# Nanobody variants against archaeal ribosomal protein uS5

Target, archaeal small ribosomal subunit protein uS5: MSKPYRRGTSNAGRSRDSRREGSEDRRGPSQFENWKPRTRLGKMVKNGDITSINEIFLQNKRIMDIEIVDMLVPGLEETILDVRRVQRQTDAGRKTAFQAIAAVGNRNGIIGVESGKDVSMGTAIRNAIKNAKLQIIPVKRGCGSWECACHDPHSIPLSVSGKCASVTARILPGPRGLGLVTGEAAKKVLKLAGIEDCWSRTSGDTRTTTNYVKAVFEALKATYHVQNPADW

Starting nanobody (the binder), numbered sequentially along its chain: QVQLVESGGGLVQAGGSLRLSCAASGFISDENMSGWYRQAPGKQRELVAAIFDGGGTKYADFVEGRFTISRGNAKNTVYLQMNSLSVEDTAVYYCATWTFRPRGRYEEYWGQGTQVTVSS

Predicted starting complex, target first:
Amino acid sequence: MSKPYRRGTSNAGRSRDSRREGSEDRRGPSQFENWKPRTRLGKMVKNGDITSINEIFLQNKRIMDIEIVDMLVPGLEETILDVRRVQRQTDAGRKTAFQAIAAVGNRNGIIGVESGKDVSMGTAIRNAIKNAKLQIIPVKRGCGSWECACHDPHSIPLSVSGKCASVTARILPGPRGLGLVTGEAAKKVLKLAGIEDCWSRTSGDTRTTTNYVKAVFEALKATYHVQNPADW
Amino acid sequence: QVQLVESGGGLVQAGGSLRLSCAASGFISDENMSGWYRQAPGKQRELVAAIFDGGGTKYADFVEGRFTISRGNAKNTVYLQMNSLSVEDTAVYYCATWTFRPRGRYEEYWGQGTQVTVSS
């Protein structure tokens, strides 16, 4: 037996704890002190002029600095929904790359879904996560049923629909206890958004995971486009 | 307006079987879900089983394969076949149906319930 430990055991006198698992430690608050905002929105967030992600959602502003998300929505849970090897023909022959699709969410009404590409699988995954963070949206949740009258937002308030390429996804409100009656990739997205009960109807090729989960993401965007629910 | 009427409840010995029926009157849209909930005294109402317009089903964990939900030929009747009943299954069983308006919130209809009592 060679050894049970990985190399790079930390030295207590060195204060370089990040060597244990690569990036398991942050350098504390200086992570944001060294950030140089690329945009006016980033400057406002760094200066403390904007302290809530909801201010950004209300203004419908595009997020271009990832640090905005890391600062205003700490602790987003990340998951990889699919990774595929892709090829394209070039003048020099066939090139191999990877495409990943990721979701991020806080299980409390914030979700982001996007893809990323690179010749390296690891970089494709990191790109997908970064892109998903830049695409975060609010999701309006609700009870979905008069019977529970619980005021808990375990479902969505109204049916919504979204499309990506030939895939259409309708997400339908569900009563308490139903659970997520959807495809497996959609369950992951819905859980990260904080939805506990719903069901769905789809058309198109849901085996195309990227299109399927993006259609679900578009449906979740529509939850805030619904006006007065009493009109339904 | 949909009206739901349950039948088939009653008293049964532990280990026995009952078949609950739910007859719907009125219009039910093509996109719908029907199901059975139960409520014992002092407890919260809980899902037992659901069946979707396409025939898919969902069961609560406590069912453990003992119950089967199904639709009748005309799809206006929903059944719950209950086998291997135990005292813990004693409750009022409610039929419910969820139908959808074209652009929105589903409409939710409930029966008045049928008592199931399992004796030891």

All structures and binding changes were predicted by computer, not measured in the laboratory.

## CDR3 and CDR1

The first mutant changed arginine 101 to tyrosine in CDR3, where the arginine had no stable target contact. Predicted binding showed a gain over the starting design, and this mutant became the incumbent, the basis for further substitutions. Tyr101 only grazed target Ser159 and Arg170, so the benefit may have been indirect: binder Glu31 gained packing against target Arg170 and Leu172, and binder Phe100 against target Pro173.

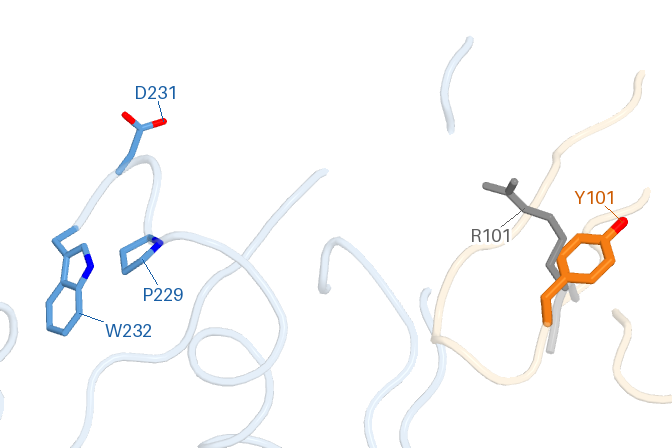
Arginine 101 (gray) to tyrosine (orange), with target Pro229, Asp231 and Trp232 (blue). Dashes in these pictures mark polar contacts in a single prediction; the text goes by what most predictions agree on, which may be fewer bonds.

In CDR1, glutamate 31 to aspartate shortened a residue that lay against target Arg170, Leu172 and Arg201 and formed salt bridges with the arginines. Modelled affinity sank far below the incumbent's. Asp31 kept the salt bridges but lost the packing, suggesting that reach mattered as well as charge.

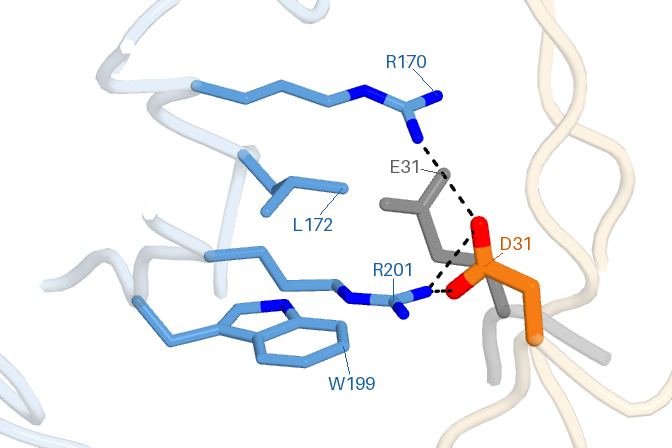
Glutamate 31 to aspartate, with target Arg170, Leu172 and Arg201.

Glutamate 108 to tyrosine replaced a CDR3 residue that packed against and hydrogen-bonded to target Ser145 and Trp146. Versus the incumbent, the mutant was predicted to bind worse. Tyr108 engaged only Ser145, and binder Arg45 lost its salt bridge to target Glu147. The ring apparently suited this target loop less well.

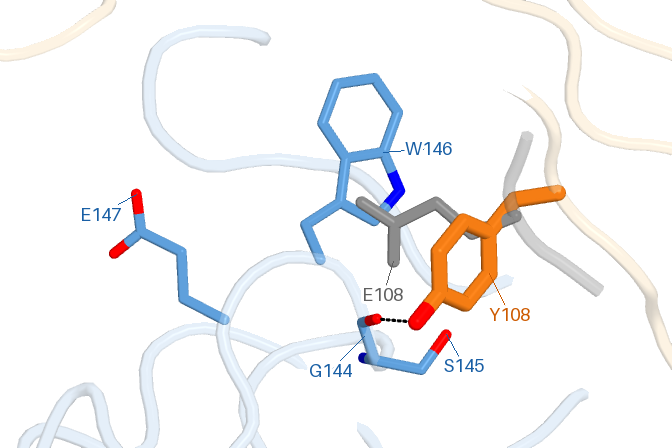
Glutamate 108 to tyrosine, with target Ser145, Trp146 and Glu147.

Phenylalanine 100 to tyrosine added a hydroxyl to a CDR3 ring resting on target Leu172, Pro173 and Trp199. The computed result was a gain in binding, and the substitution was carried forward. Tyr100 preserved the packing and added hydrogen bonds to Trp199 and the Pro173 backbone, which probably anchored the ring.

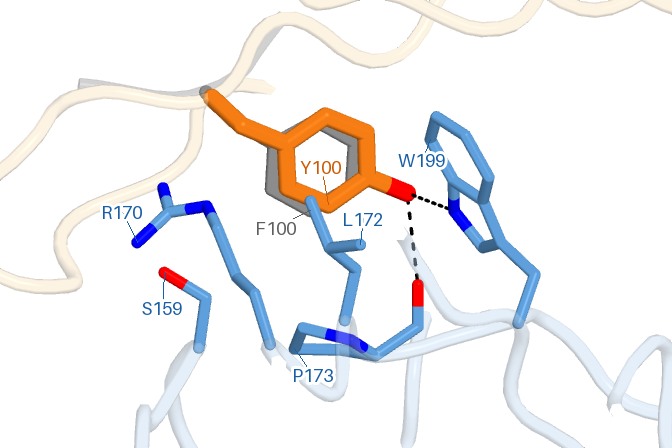
Phenylalanine 100 to tyrosine, with target Leu172, Pro173 and Trp199.

## Around target Trp199 and Trp146

The next mutant combined glutamate 31 to aspartate, beside the target arginines, with phenylalanine 52 to glycine in CDR2, where the ring covered target Leu178, Val181 and Trp199. Expected affinity fell far below the incumbent's. Asp31 again kept only salt bridges, Gly52 scarcely reached Trp199, and the binder shifted position. Lost packing at either site could have contributed.

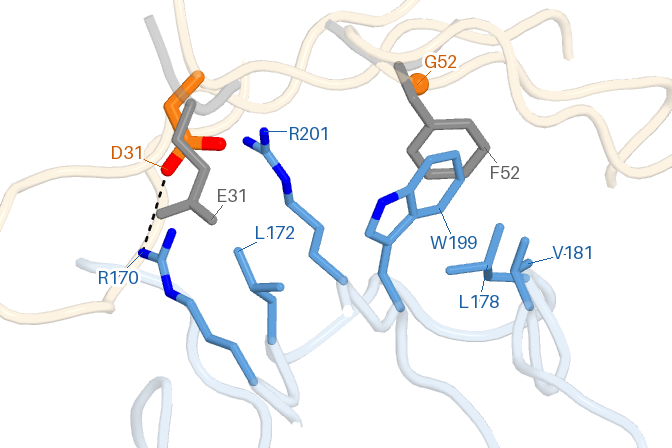
Glutamate 31 to aspartate and phenylalanine 52 to glycine, with target Arg170, Leu178 and Trp199.

Glutamate 31 to aspartate was also paired with glutamate 108 to lysine, altering the residues facing the target's arginines and its Trp146 loop. This mutant was predicted to bind far worse than the incumbent. Asp31 lost some packing, while Lys108 touched target Ser145 without hydrogen bonding. Since Asp31 was damaging alone, the lysine's share was unclear.

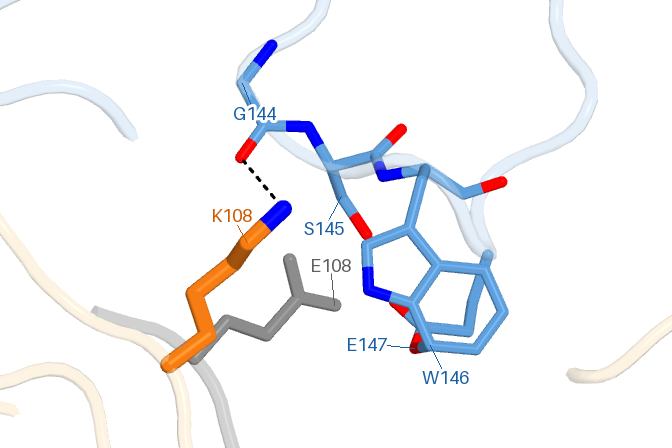
Glutamate 108 to lysine, with target Ser145, Trp146 and Glu147.

Asparagine 32 to tryptophan, at a CDR1 site that brushed target Trp199, accompanied tyrosine 100 to isoleucine, which replaced the ring bonded to target Pro173 and Trp199. Computed binding showed a large loss. Trp32 remained peripheral, whereas Ile100 gave up the hydrogen bonds and Pro173 contact, making it the likelier, though unisolated, cause.

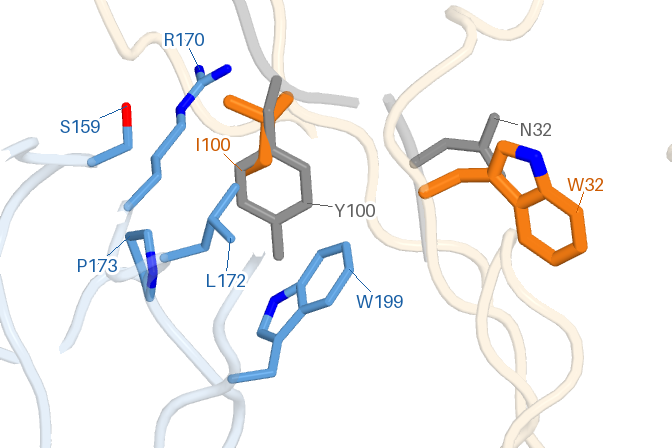
Asparagine 32 to tryptophan and tyrosine 100 to isoleucine, with target Pro173 and Trp199.

Tyrosine 100 to asparagine exchanged the same ring for a small amide. Predicted affinity dropped far below the incumbent's. Asn100 hydrogen-bonded to target Ser159 and touched Leu172 but left Pro173 and Trp199, suggesting that a polar group could not replace the aromatic surface.

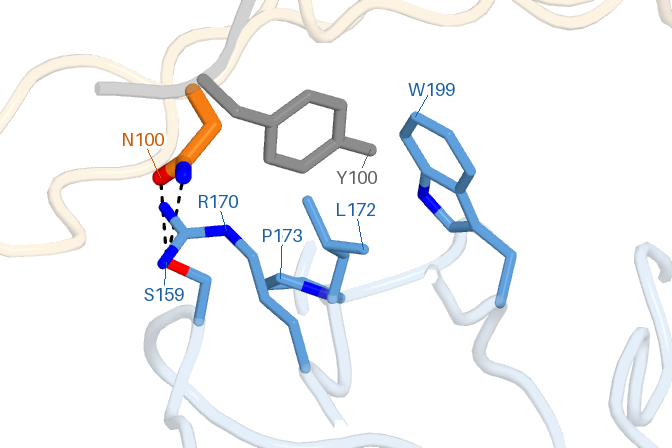
Tyrosine 100 to asparagine, with target Ser159, Leu172 and Trp199.

In CDR3, arginine 103 to aspartate came with glutamate 108 to aspartate. The arginine had formed a salt bridge with target Asp231, and the glutamate had held target Ser145 and Trp146. The mutant was modelled to bind better than the incumbent and replaced it. Asp103 merely skimmed target Leu158, while Asp108 kept the loop contacts and added a hydrogen bond to the target's Glu147 backbone. The shorter acid may have fitted the loop better, but neither substitution was tested alone.

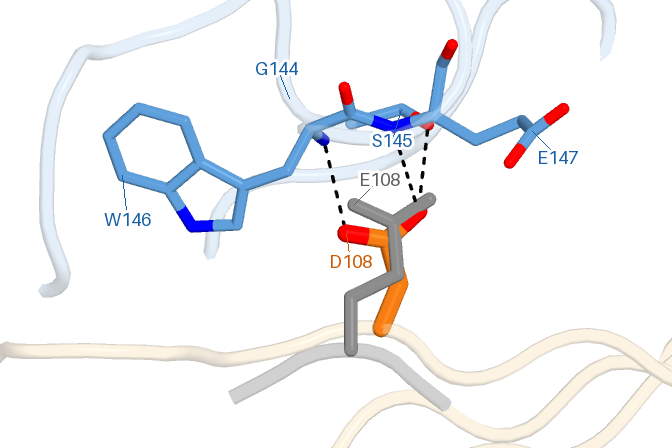
Glutamate 108 to aspartate, with target Ser145, Trp146 and Glu147.

## CDR2

Aspartate 53 to tyrosine replaced an acid paired with target Arg201. The predicted result was near parity in binding, and the incumbent was retained. Tyr53 leaned on Arg201, so packing may have compensated for the missing salt bridge.

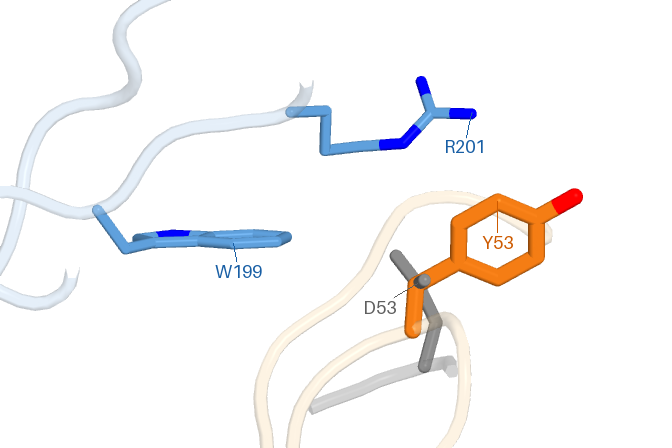
Aspartate 53 to tyrosine, with target Trp199 and Arg201.

Phenylalanine 52 to asparagine was combined with lysine 58 to arginine. The ring had covered the target's hydrophobic patch of Leu178, Val181 and Trp199, and the lysine had hydrogen-bonded to the Leu178 backbone. Computed affinity sank far below the incumbent's. Asn52 contacted only Trp199. Arg58 kept the bond and reached across Leu178 and Val181, but approached target Lys187. Loss of the ring, charge repulsion or both could have been responsible.

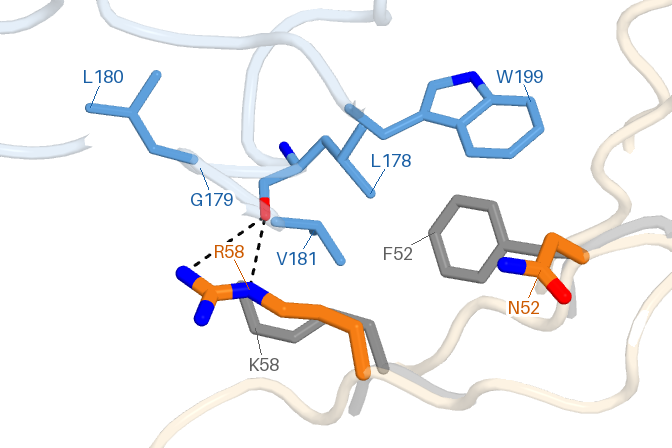
Phenylalanine 52 to asparagine and lysine 58 to arginine, with target Leu178, Val181 and Trp199.

## Along the CDR3 loop

Glycine 104 to leucine added a side chain where the binder's backbone hydrogen-bonded to that of target Ser159. Versus the incumbent, predicted binding was worse. Leu104 kept the bond and packed against target Leu158 and Ser159, but binder Tyr101 lost its backbone hydrogen bond to target Arg170. The loop may have needed glycine's conformational freedom.

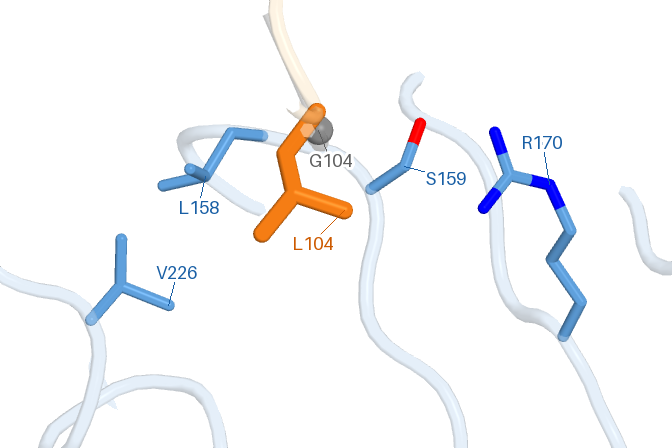
Glycine 104 to leucine, with target Leu158, Ser159 and Arg170.

Arginine 105 to serine altered a residue with no persistent target contact. Modelled binding was about level with the incumbent, which was kept. Ser105 likewise found no lasting partner, consistent with a tolerant position.

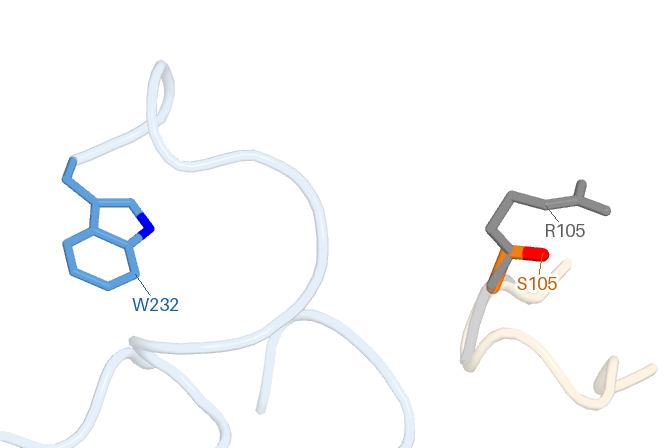
Arginine 105 to serine, with target Trp232.

Aspartate 103 to arginine, near target Leu158, was paired with aspartate 108 to phenylalanine, at the site bonded to target Ser145, Trp146 and Glu147. Expected affinity fell below the incumbent's. Arg103 rested on target Trp232, and Phe108 on Trp146 without hydrogen bonds. Losing those bonds was a plausible cause, although the substitutions were not separated.

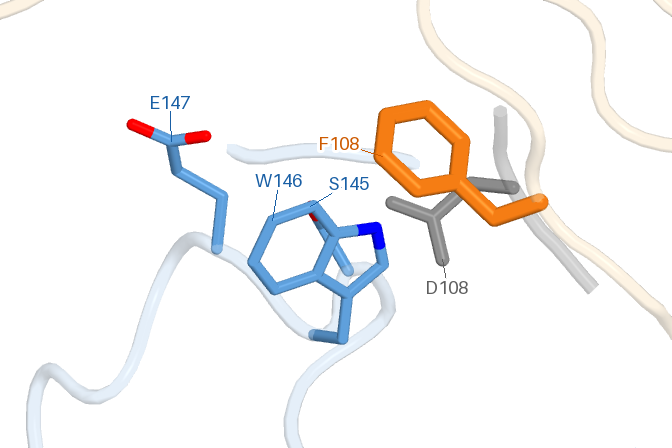
Aspartate 108 to phenylalanine, with target Ser145, Trp146 and Glu147.

## Hydrophobic contacts

Phenylalanine 52 to aspartate put a charge where the ring had met target Leu178, Val181 and Trp199. The mutant was predicted to bind worse than the incumbent. Asp52 touched only Trp199 and, like glycine and asparagine, was probably too small to cover this nonpolar patch.

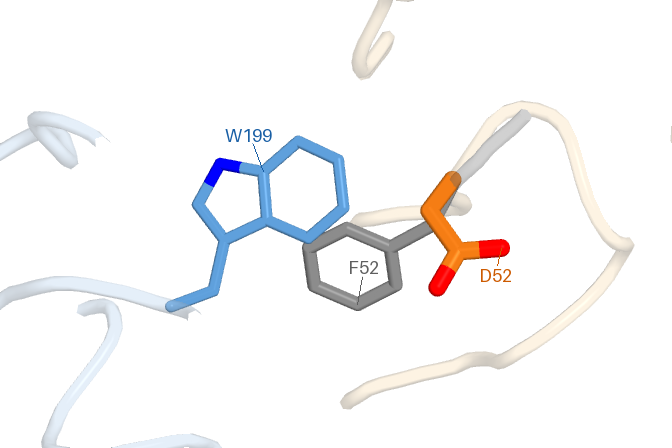
Phenylalanine 52 to aspartate beside target Trp199, with the old binder superimposed on the new pose.

Tyrosine 106 to lysine replaced a CDR3 residue that packed against target Gly144, Trp146 and Pro173 and hydrogen-bonded to Ser145 and Trp146. The computed result was a large loss of binding. The mutant could not be placed reliably on the target, so its contacts were unknown. The ring may have been needed to seat CDR3.

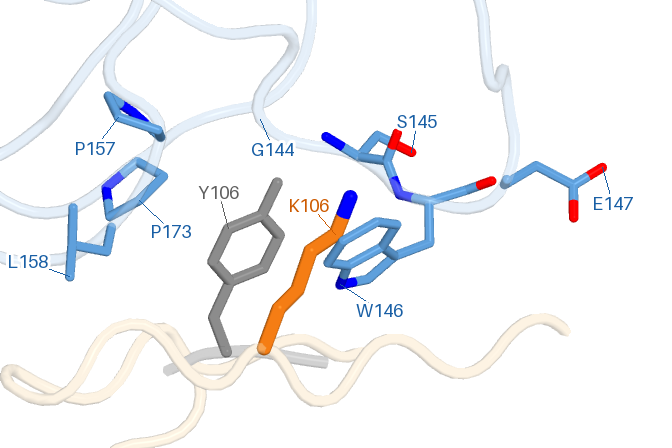
Tyrosine 106 to lysine, overlaid on the incumbent's pose, with target Gly144, Trp146 and Pro173.

Methionine 33 to tryptophan enlarged a CDR1 residue lying against target Pro175, Leu178 and Trp199. Predicted affinity stayed roughly level, and the incumbent remained. Trp33 met the same partners, suggesting room for either hydrophobic side chain.

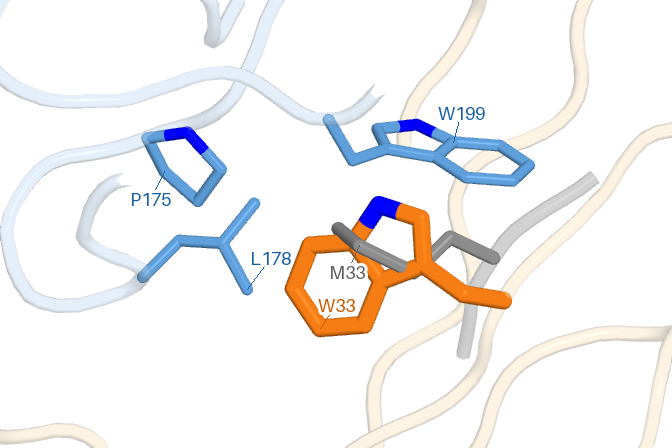
Methionine 33 to tryptophan, with target Pro175, Leu178 and Trp199.

## The whole interface

The best design carried arginine 101 to tyrosine, phenylalanine 100 to tyrosine, arginine 103 to aspartate and glutamate 108 to aspartate. Its interface was modelled with confidence, and its predicted binding was far better than the starting nanobody's.

Its sequence: QVQLVESGGGLVQAGGSLRLSCAASGFISDENMSGWYRQAPGKQRELVAAIFDGGGTKYADFVEGRFTISRGNAKNTVYLQMNSLSVEDTAVYYCATWTYYPDGRYEDYWGQGTQVTVSS

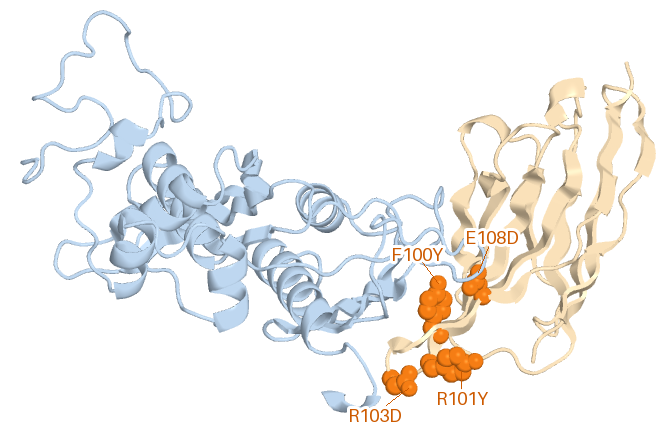
The final complex, with the target pale blue, the binder pale orange and substituted side chains as orange spheres.

The predictions favored aromatic residues at the core of the interface: binder Tyr100 on target Leu172, Pro173 and Trp199, binder Phe52 on target Leu178, Val181 and Trp199, and binder Tyr106 against target Trp146 and Pro173. They also favored acids of suitable length, with glutamate at binder position 31 for target Arg170 and Arg201, and aspartate at 108, tested alongside Asp103, for the target's Trp146 loop. Binder positions 33, 53 and 105 tolerated the substitutions tried. The predictions argued against shortening Glu31, adding bulk at Gly104, placing a ring at 108, or removing the rings at 52, 100 and 106.